# Side-chain replacements in an antibody against a Trm112 family protein

The target was a Trm112 family protein from a Nitrosopumilales archaeon: MNKKMMDMLVCPIDKHFPLEIFEVKSKEESVEEGVLYCTQCSRFYPIIEEIPILLPDDLRDKKQDMDFLKNHQEKLPEKIVKQASPWHL

The starting binder was an antibody Fv: VH: QVQLQQSGAELMKPGASVKISCKATGYTFLLYWIEWVKQRPGHGLEWIGEILPAVGVTHYNEKFKGKATFTADKSSNTAYMQLSSLTSEDSAVYYCARSSAAFAFGIDYWGQGTSVTVSS VL: DIKMTQSPSSMYASLGERVTITCKASQDIHNFLNWFQQKPGKSPKTLIYRADNLMDGVPSRFSGSGSGQDYSLTISSLEYEDMGIYYCLQSLSFPYTFGSGTKLEIK

Backbone model:
């Protein structure tokens, strides 16, 4: 995901802007793995292979999201790993 | 092709309720909000509110709380707006429109409009 | 509520003329701005999203510009089919609010 996209991304649940970004793996302006986070509703949205998974809850894959959190928990803050919506560790 | 097809014109009596439908085709219905907009001559365009059919979340303009109620049917890709306790002030053309859930694009496509006339 | 002040309210212009319509927001709206065209008897049509991006199928004579509180729609060379009413919309903060409209008439 190119970081310049942050100016056009909103929370898909409450339309909150701006989203926070947490980079796990990145190169310059491109985030390969990371999290977009809504400070208003506390939802997290993984970035996987440069693709932000900005989907409403019904379209999310819980197993994929939980595996993502497990794999990256050492590089992500507790507000995401332990407390975020729609689910957390 | 993105299309929002609204129900036909309504002639209503004061105090009644009316339900306007908005059938969406040509896109992934669950990835978009359905916006509702009122247009009266001399009053321009007013945002009524929105619904996200994927999860049923609604946001209402405070002016229309108690007047408008949004619902959606995911199986038929159709959104609805009900207007209650109709008065002559509710006589207008009502539009549905869509906006992306994830992108700050605002309203990108509009329905054809539904005329509601409340006889006095 | 964010107030959108649109100017002018109406104007006359000649074919081939450059036309500019403005919207001023009461606070920074971070380019959360649409422009719409409404022809008589028709629904609105979206021309511009995110202040300066043309919708597919919109003629290149239309352009959007601005940032912060100040935004403009420009028609580089007016054509007869451009007659109608133009509206802006902010979609940063609830309630979403429209400009009051600009009626564009051709001499």
């Amino acid at each position: 995901m190119n970081k310049k996209m942050m100016d056009m991304l909103v929370c898909p649940i409450d339309k909150h802007f701006p989203l926070e970004i947490f980079e796990v793996k990145s190169k310059e302006e491109s985030v390969e793995e990371g999290v977009l986070y809504c400070t208003q509703c506390s939802r997290f949205y993984p970035i996987i292979e440069e693709i932000p998974i900005l989907l409403p809850d019904d379209l999310r894959d819980k197993k994929q999201d939980m595996d993502f959190l497990k794999n990256h928990q050492e590089k992500l803050p507790e507000k995401i790993v332990k407390q975020a919506s729609p689910w957390h560790l | 092709q993105v299309q929002l097809q609204q129900s036909g014109a309504e002639l209503m009596k004061p105090g009644a309720s009316v339900k306007i439908s908005c059938k969406a085709t040509g896109y992934t219905f669950l990835l978009y909000w359905i916006e509702w907009v009122k247009q009266r001559p001399g009053h321009g365009l007013e945002w009524i509110g929105e619904i996200l059919p994927a999860v049923g979340v609604t946001h209402y303009n405070e002016k229309f709380k108690g007047k408008a109620t949004f619902t959606a049917d995911k199986s038929s890709n159709t959104a609805y707006m009900q207007l209650s306790s109709l008065t002559s002030e509710d006589s207008a053309v009502y539009y549905c429109a869509r906006s992306s859930a994830a992108f700050a694009f605002g309203i990108d496509y509009w329905g054809q409009g539904t005329s509601v006339t409340v006889s006095s | 509520d964010i107030k959108m002040t649109q100017s002018p309210s109406s104007m006359y212009a000649s074919l081939g003329e450059r036309v500019t319509i403005t919207c001023k927001a009461s606070q920074d709206i971070h380019n959360f701005l649409n422009w719409f065209q409404q022809k008589p008897g028709k629904s609105p049509k979206t021309l511009i999203y995110r202040a300066d991006n043309l919708m597919d199928g919109v003629p290149s004579r239309f352009s959007g510009s601005g940032s912060g509180q100040d935004y403009s729609l420009t028609i580089s060379s007016l054509e007869y089919e451009d007659m109608g009413i133009y509206y802006c919309l902010q979609s940063l903060s609830f309630p979403y609010t429209f400009g009051s409209g600009t009626k564009l008439e051709i001499k």

All structures and binding outcomes here came from computation, and none was measured. Residues are numbered sequentially along each chain, without an antibody numbering scheme.

The site centred on a target loop from Leu9 to Phe17, containing the charged Asp14 and Lys15. It also included helical Met8 and a second stretch from Leu54 to Leu59. Each variant was compared with the baseline, meaning the best design up to that point.

## 1. Heavy-chain Glu50Trp

Glu50, in CDR-H2, lay against target Lys15 and formed a salt bridge with it. With tryptophan there, predicted binding was far weaker. No reliable bound structure emerged, but removing the lysine's charge partner and adding a bulky ring were both plausible causes.

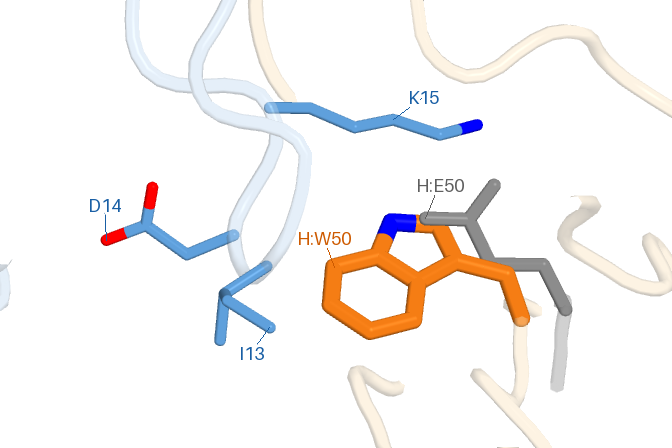
Heavy-chain Glu50Trp near target Ile13, Asp14 and Lys15, with the old side chain gray, the new one orange and target residues blue. Each close-up shows one of several predicted models, with close polar atoms joined by dashes; the text goes by what most predictions agree on, which may be fewer bonds.

## 2. Heavy-chain Leu31Phe

Leu31, in CDR-H1, rested against target Leu59. Phenylalanine left predicted affinity about the same. It touched the same leucine, suggesting that either hydrophobic side chain sufficed.

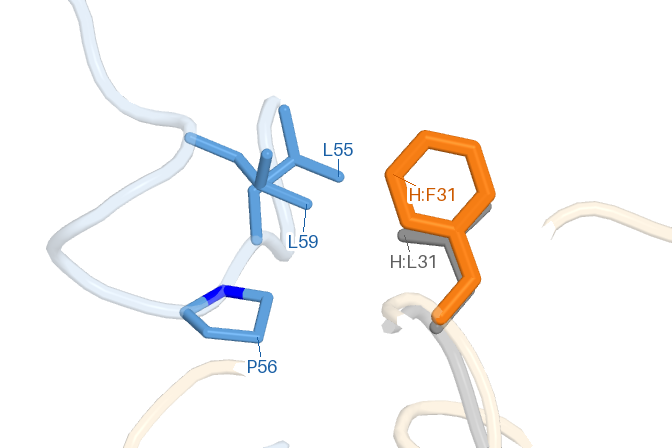
Heavy-chain Leu31Phe with target Leu55, Pro56 and Leu59.

## 3. Light-chain Phe94Gly

Phe94, in CDR-L3, only grazed target Asp14. Predicted binding was essentially unchanged by the replacement. Glycine made no consistent contact, so the ring had probably contributed little.

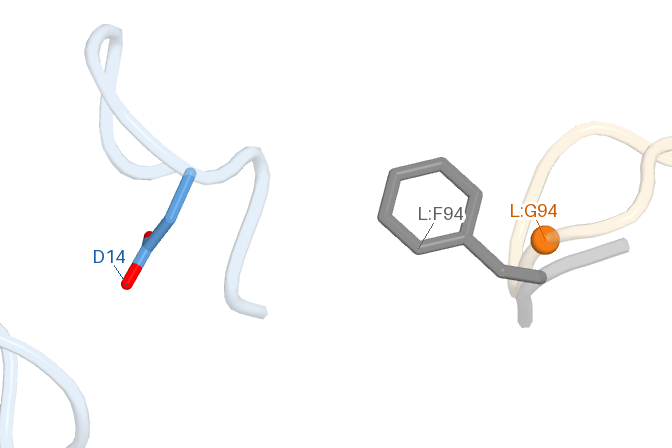
Light-chain Phe94Gly beside target Asp14.

## 4. Light-chain Tyr96Arg

Tyr96, in CDR-L3, formed a hydrogen bond with target Lys15. Arginine was predicted to weaken binding. It put a positive charge close to the lysine, probably exchanging a favorable bond for repulsion.

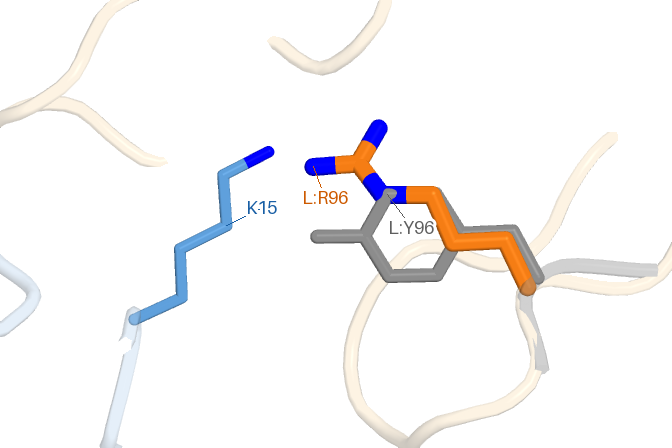
Light-chain Tyr96Arg beside target Lys15.

## 5. Heavy-chain Ala54Val

Ala54, in CDR-H2, touched target Pro56. The valine variant was predicted to bind about as tightly as the baseline. Valine reached both Pro56 and target Leu59, but heavy-chain Leu30 lost its contact with Leu59, so gain and loss may have cancelled.

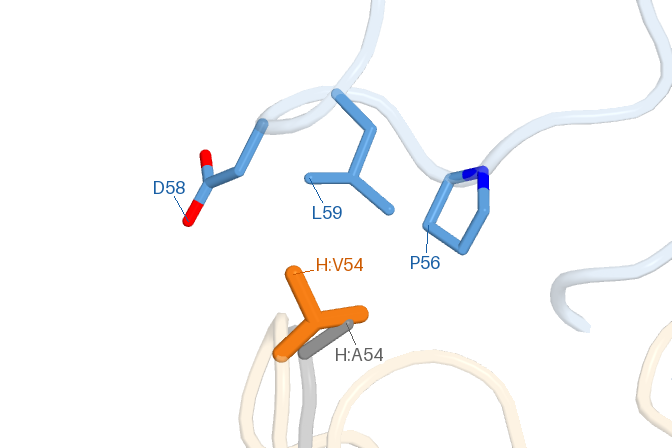
Heavy-chain Ala54Val with target Pro56, Asp58 and Leu59.

## 6. Heavy-chain Trp33Tyr

Trp33, in CDR-H1, lay against target Ile13 and Lys15. Predicted affinity rose with tyrosine, and this variant became the baseline.

Tyrosine stayed against Lys15 and formed hydrogen bonds with the backbone of target Pro12 and Ile13. Heavy-chain Glu50 no longer packed against the lysine but kept its salt bridge. The likely advantage was a hydroxyl placed to meet the loop's polar backbone, on a ring that could still cover the lysine's hydrocarbon stem.

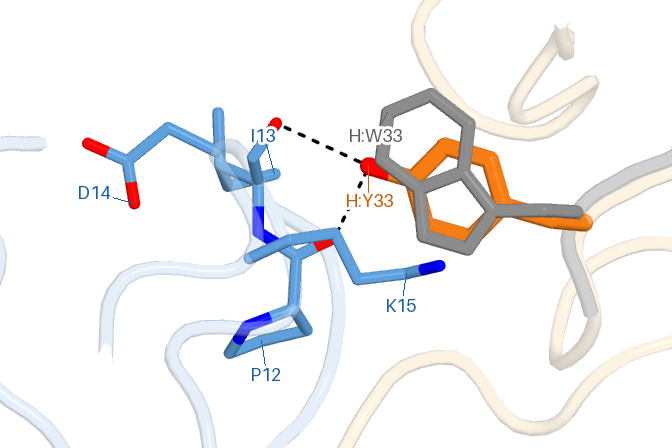
Heavy-chain Trp33Tyr with target Pro12, Ile13, Asp14 and Lys15.

## 7. Heavy-chain His59Lys

His59, in CDR-H2, sat against target Asp14. The lysine variant was predicted to bind more weakly. Although its charge complemented the aspartate, lysine found no stable contact, and heavy-chain Glu50 settling back against target Lys15 did not compensate. A compact ring probably held its place better than a long, flexible chain.

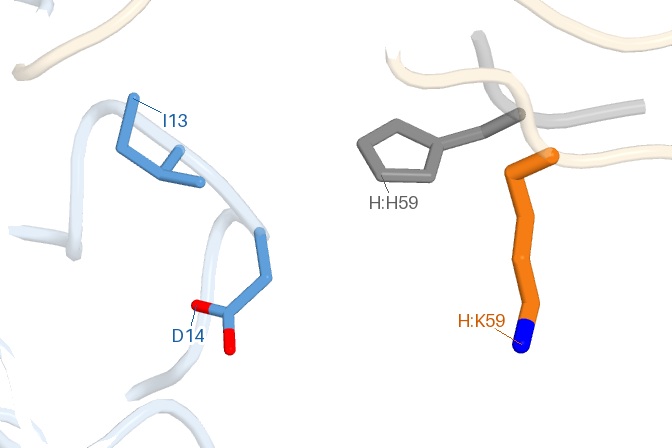
Heavy-chain His59Lys near target Ile13 and Asp14.

## 8. Heavy-chain Val55Trp

Val55, in CDR-H2, touched target Asp57. Predicted affinity fell with tryptophan. The ring spread across target Ile13, Arg43, Pro56, Asp57 and Asp58, while heavy-chain Leu30 lost contact with target Leu59. Covering charged groups can strip away their water without replacing it, which may explain why broader contact did not help.

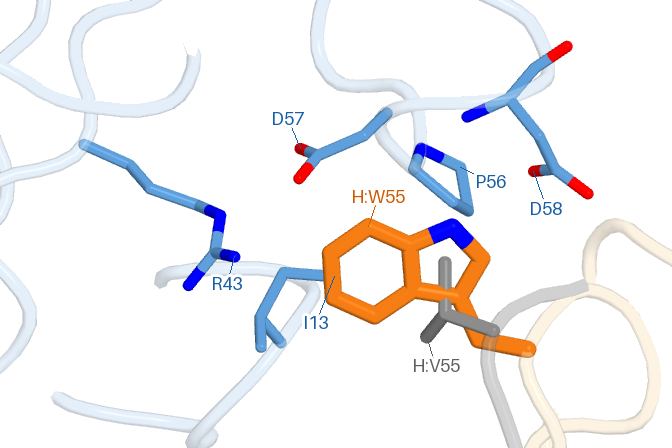
Heavy-chain Val55Trp with target Ile13, Arg43, Pro56, Asp57 and Asp58.

## 9. Light-chain Phe32Leu

Phe32, in CDR-L1, packed against target Val10 and Phe17. Leucine was predicted to weaken binding greatly. It kept the Phe17 contact but lost Val10, suggesting that this hydrophobic patch needed the particular reach and shape of phenylalanine.

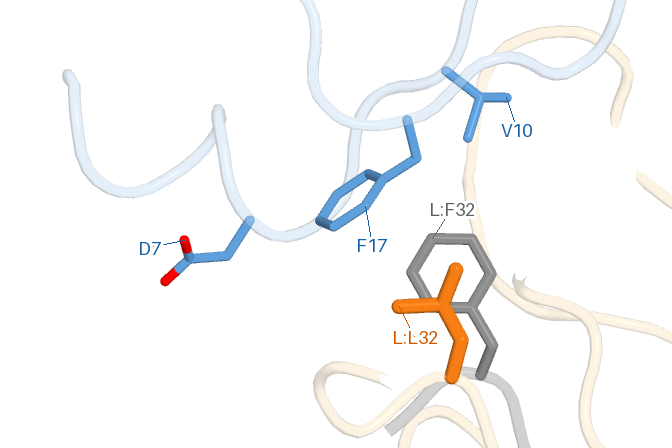
Light-chain Phe32Leu near target Asp7, Val10 and Phe17.

## 10. Light-chain Phe94Leu

In the Tyr33 baseline, light-chain Phe94 rested against target Lys15. Leucine made little difference to predicted binding. Like glycine earlier, it had no lasting contact with the target, again suggesting that the ring was dispensable.

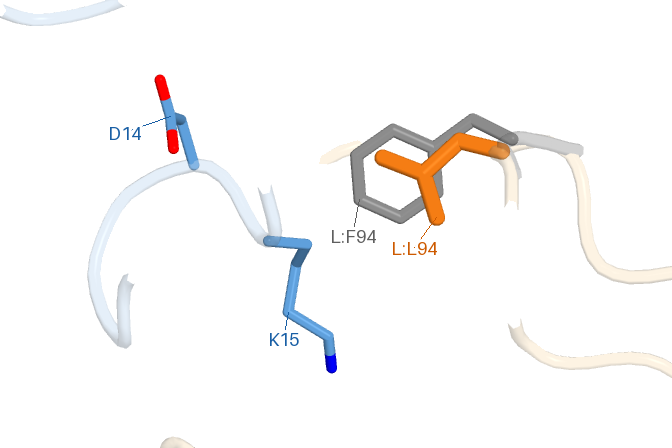
Light-chain Phe94Leu near target Asp14 and Lys15.

## 11. Light-chain Phe32Tyr

This replacement added a hydroxyl to the ring touching target Val10 and Phe17. Predicted binding was much weaker. The complex could not be modelled with confidence, leaving the cause uncertain. Together with the leucine result, this suggested a close-fitting, nonpolar site with little tolerance for a different shape or an added polar group.

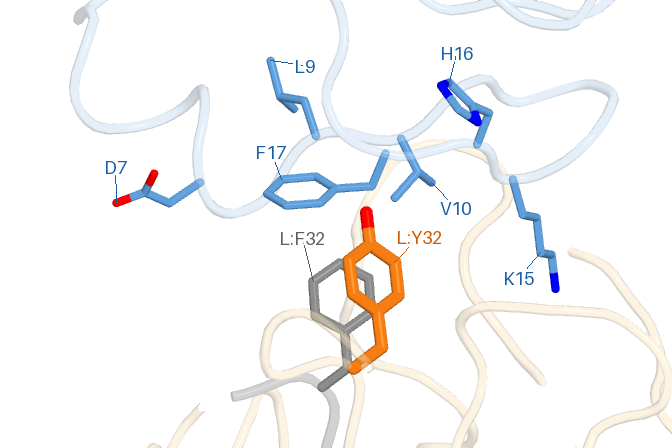
Light-chain Phe32Tyr with target Asp7, Leu9, Val10, Lys15, His16 and Phe17.

## 12. Heavy-chain Leu52Ser

Leu52, in CDR-H2, lightly brushed target Pro12, Ile13 and Pro56. With serine, predicted affinity fell. Serine made no persistent contact, although heavy-chain Val55 now touched Ile13. Leucine may have filled a nonpolar space that the small, polar serine left open.

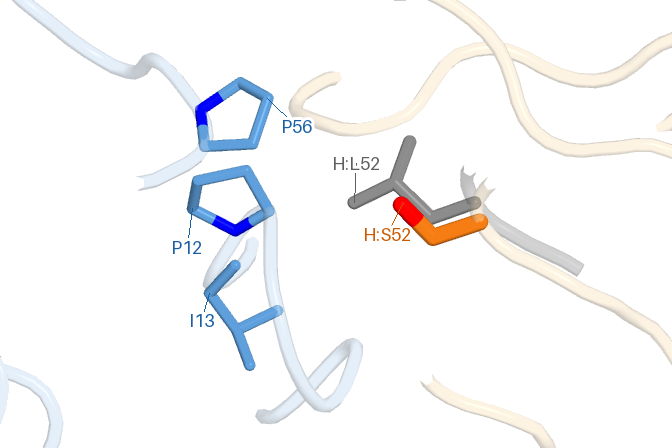
Heavy-chain Leu52Ser with target Pro12, Ile13 and Pro56.

## 13. Heavy-chain Ala101Met

Ala101, in CDR-H3, touched target Pro12. Methionine was predicted to strengthen binding, and it joined Tyr33 in the baseline.

It kept the Pro12 contact and extended to target Leu55 and Pro56, although heavy-chain Leu30 lost contact with target Leu59. Its flexible, nonpolar side chain probably filled room between the two stretches of the site that alanine was too short to occupy.

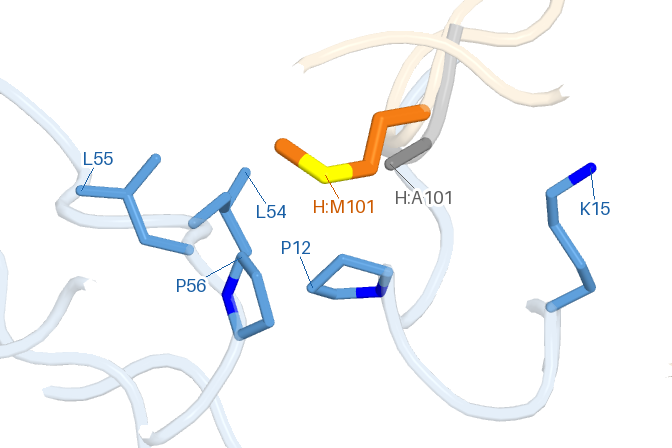
Heavy-chain Ala101Met with target Pro12, Lys15, Leu54, Leu55 and Pro56.

## 14. Light-chain His30Leu

His30, in CDR-L1, lay against target Phe17. The leucine variant was predicted to bind more weakly. Leucine still touched Phe17, while light-chain Arg50 traded its contact with target Met8 for a hydrogen bond to the backbone of target Asp7. A flat ring may have suited Phe17 better, but the contacts did not settle the cause.

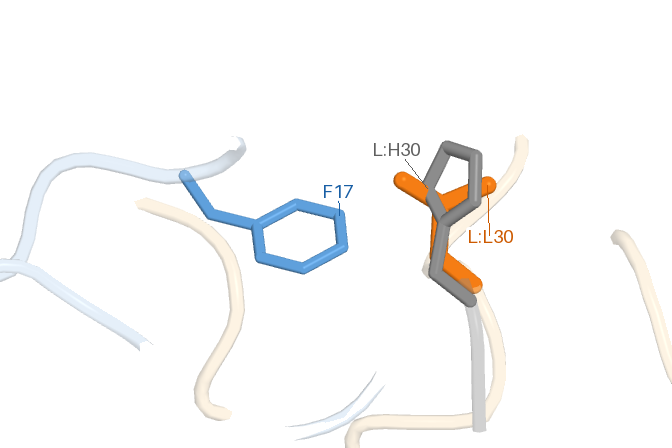
Light-chain His30Leu beside target Phe17.

## 15. Heavy-chain Val57Met

Val57, in CDR-H2, made only marginal contact with target Ile13. Predicted binding was weaker with methionine. The longer side chain packed more fully against Ile13, so the contacts did not explain the decline.

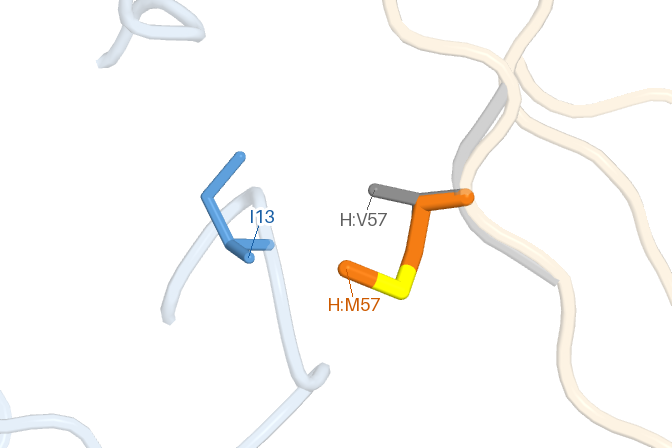
Heavy-chain Val57Met beside target Ile13.

## The final design

The best design carried heavy-chain Trp33Tyr and Ala101Met: VH: QVQLQQSGAELMKPGASVKISCKATGYTFLLYYIEWVKQRPGHGLEWIGEILPAVGVTHYNEKFKGKATFTADKSSNTAYMQLSSLTSEDSAVYYCARSSMAFAFGIDYWGQGTSVTVSS VL: DIKMTQSPSSMYASLGERVTITCKASQDIHNFLNWFQQKPGKSPKTLIYRADNLMDGVPSRFSGSGSGQDYSLTISSLEYEDMGIYYCLQSLSFPYTFGSGTKLEIK

It was predicted to bind far more tightly than the starting antibody, and its interface was modelled with confidence.

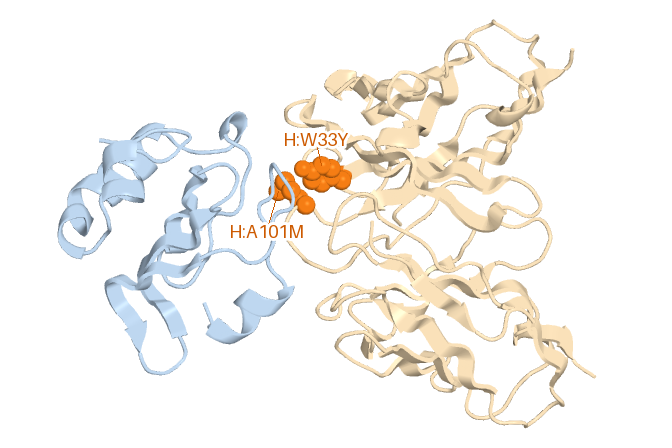
The final complex, with the target pale blue, the binder pale orange and the side chains that differ from the start as orange spheres.

## What this target wants from a binder

Around target Lys15, the predictions favored an acidic partner at heavy-chain position 50 and a hydrogen-bonding tyrosine at light-chain position 96. Heavy-chain Tyr33 combined a ring against that lysine with bonds to the loop backbone. Nearby, heavy-chain His59 touched target Asp14 and, in the final model, bonded to the backbone of target Ile13.

On the nonpolar surfaces, they favored phenylalanine at light-chain position 32 against target Val10 and Phe17, with light-chain His30 alongside. Around target Pro12 and Pro56, they favored hydrophobic side chains with enough reach: heavy-chain Met101 and Leu52. Heavy-chain residues 102 to 104 also gripped target Met8 to Val10 through packing and backbone hydrogen bonds, though they were never varied.

The predictions argued against positive charge beside target Lys15, lysine at heavy-chain position 59, and extra bulk at heavy-chain positions 50, 55 and 57. Heavy-chain positions 31 and 54 and light-chain position 94 tolerated the replacements tried. Overall, added contact was favored only in particular places, where the side chain's shape and polarity appeared to match the surface it met.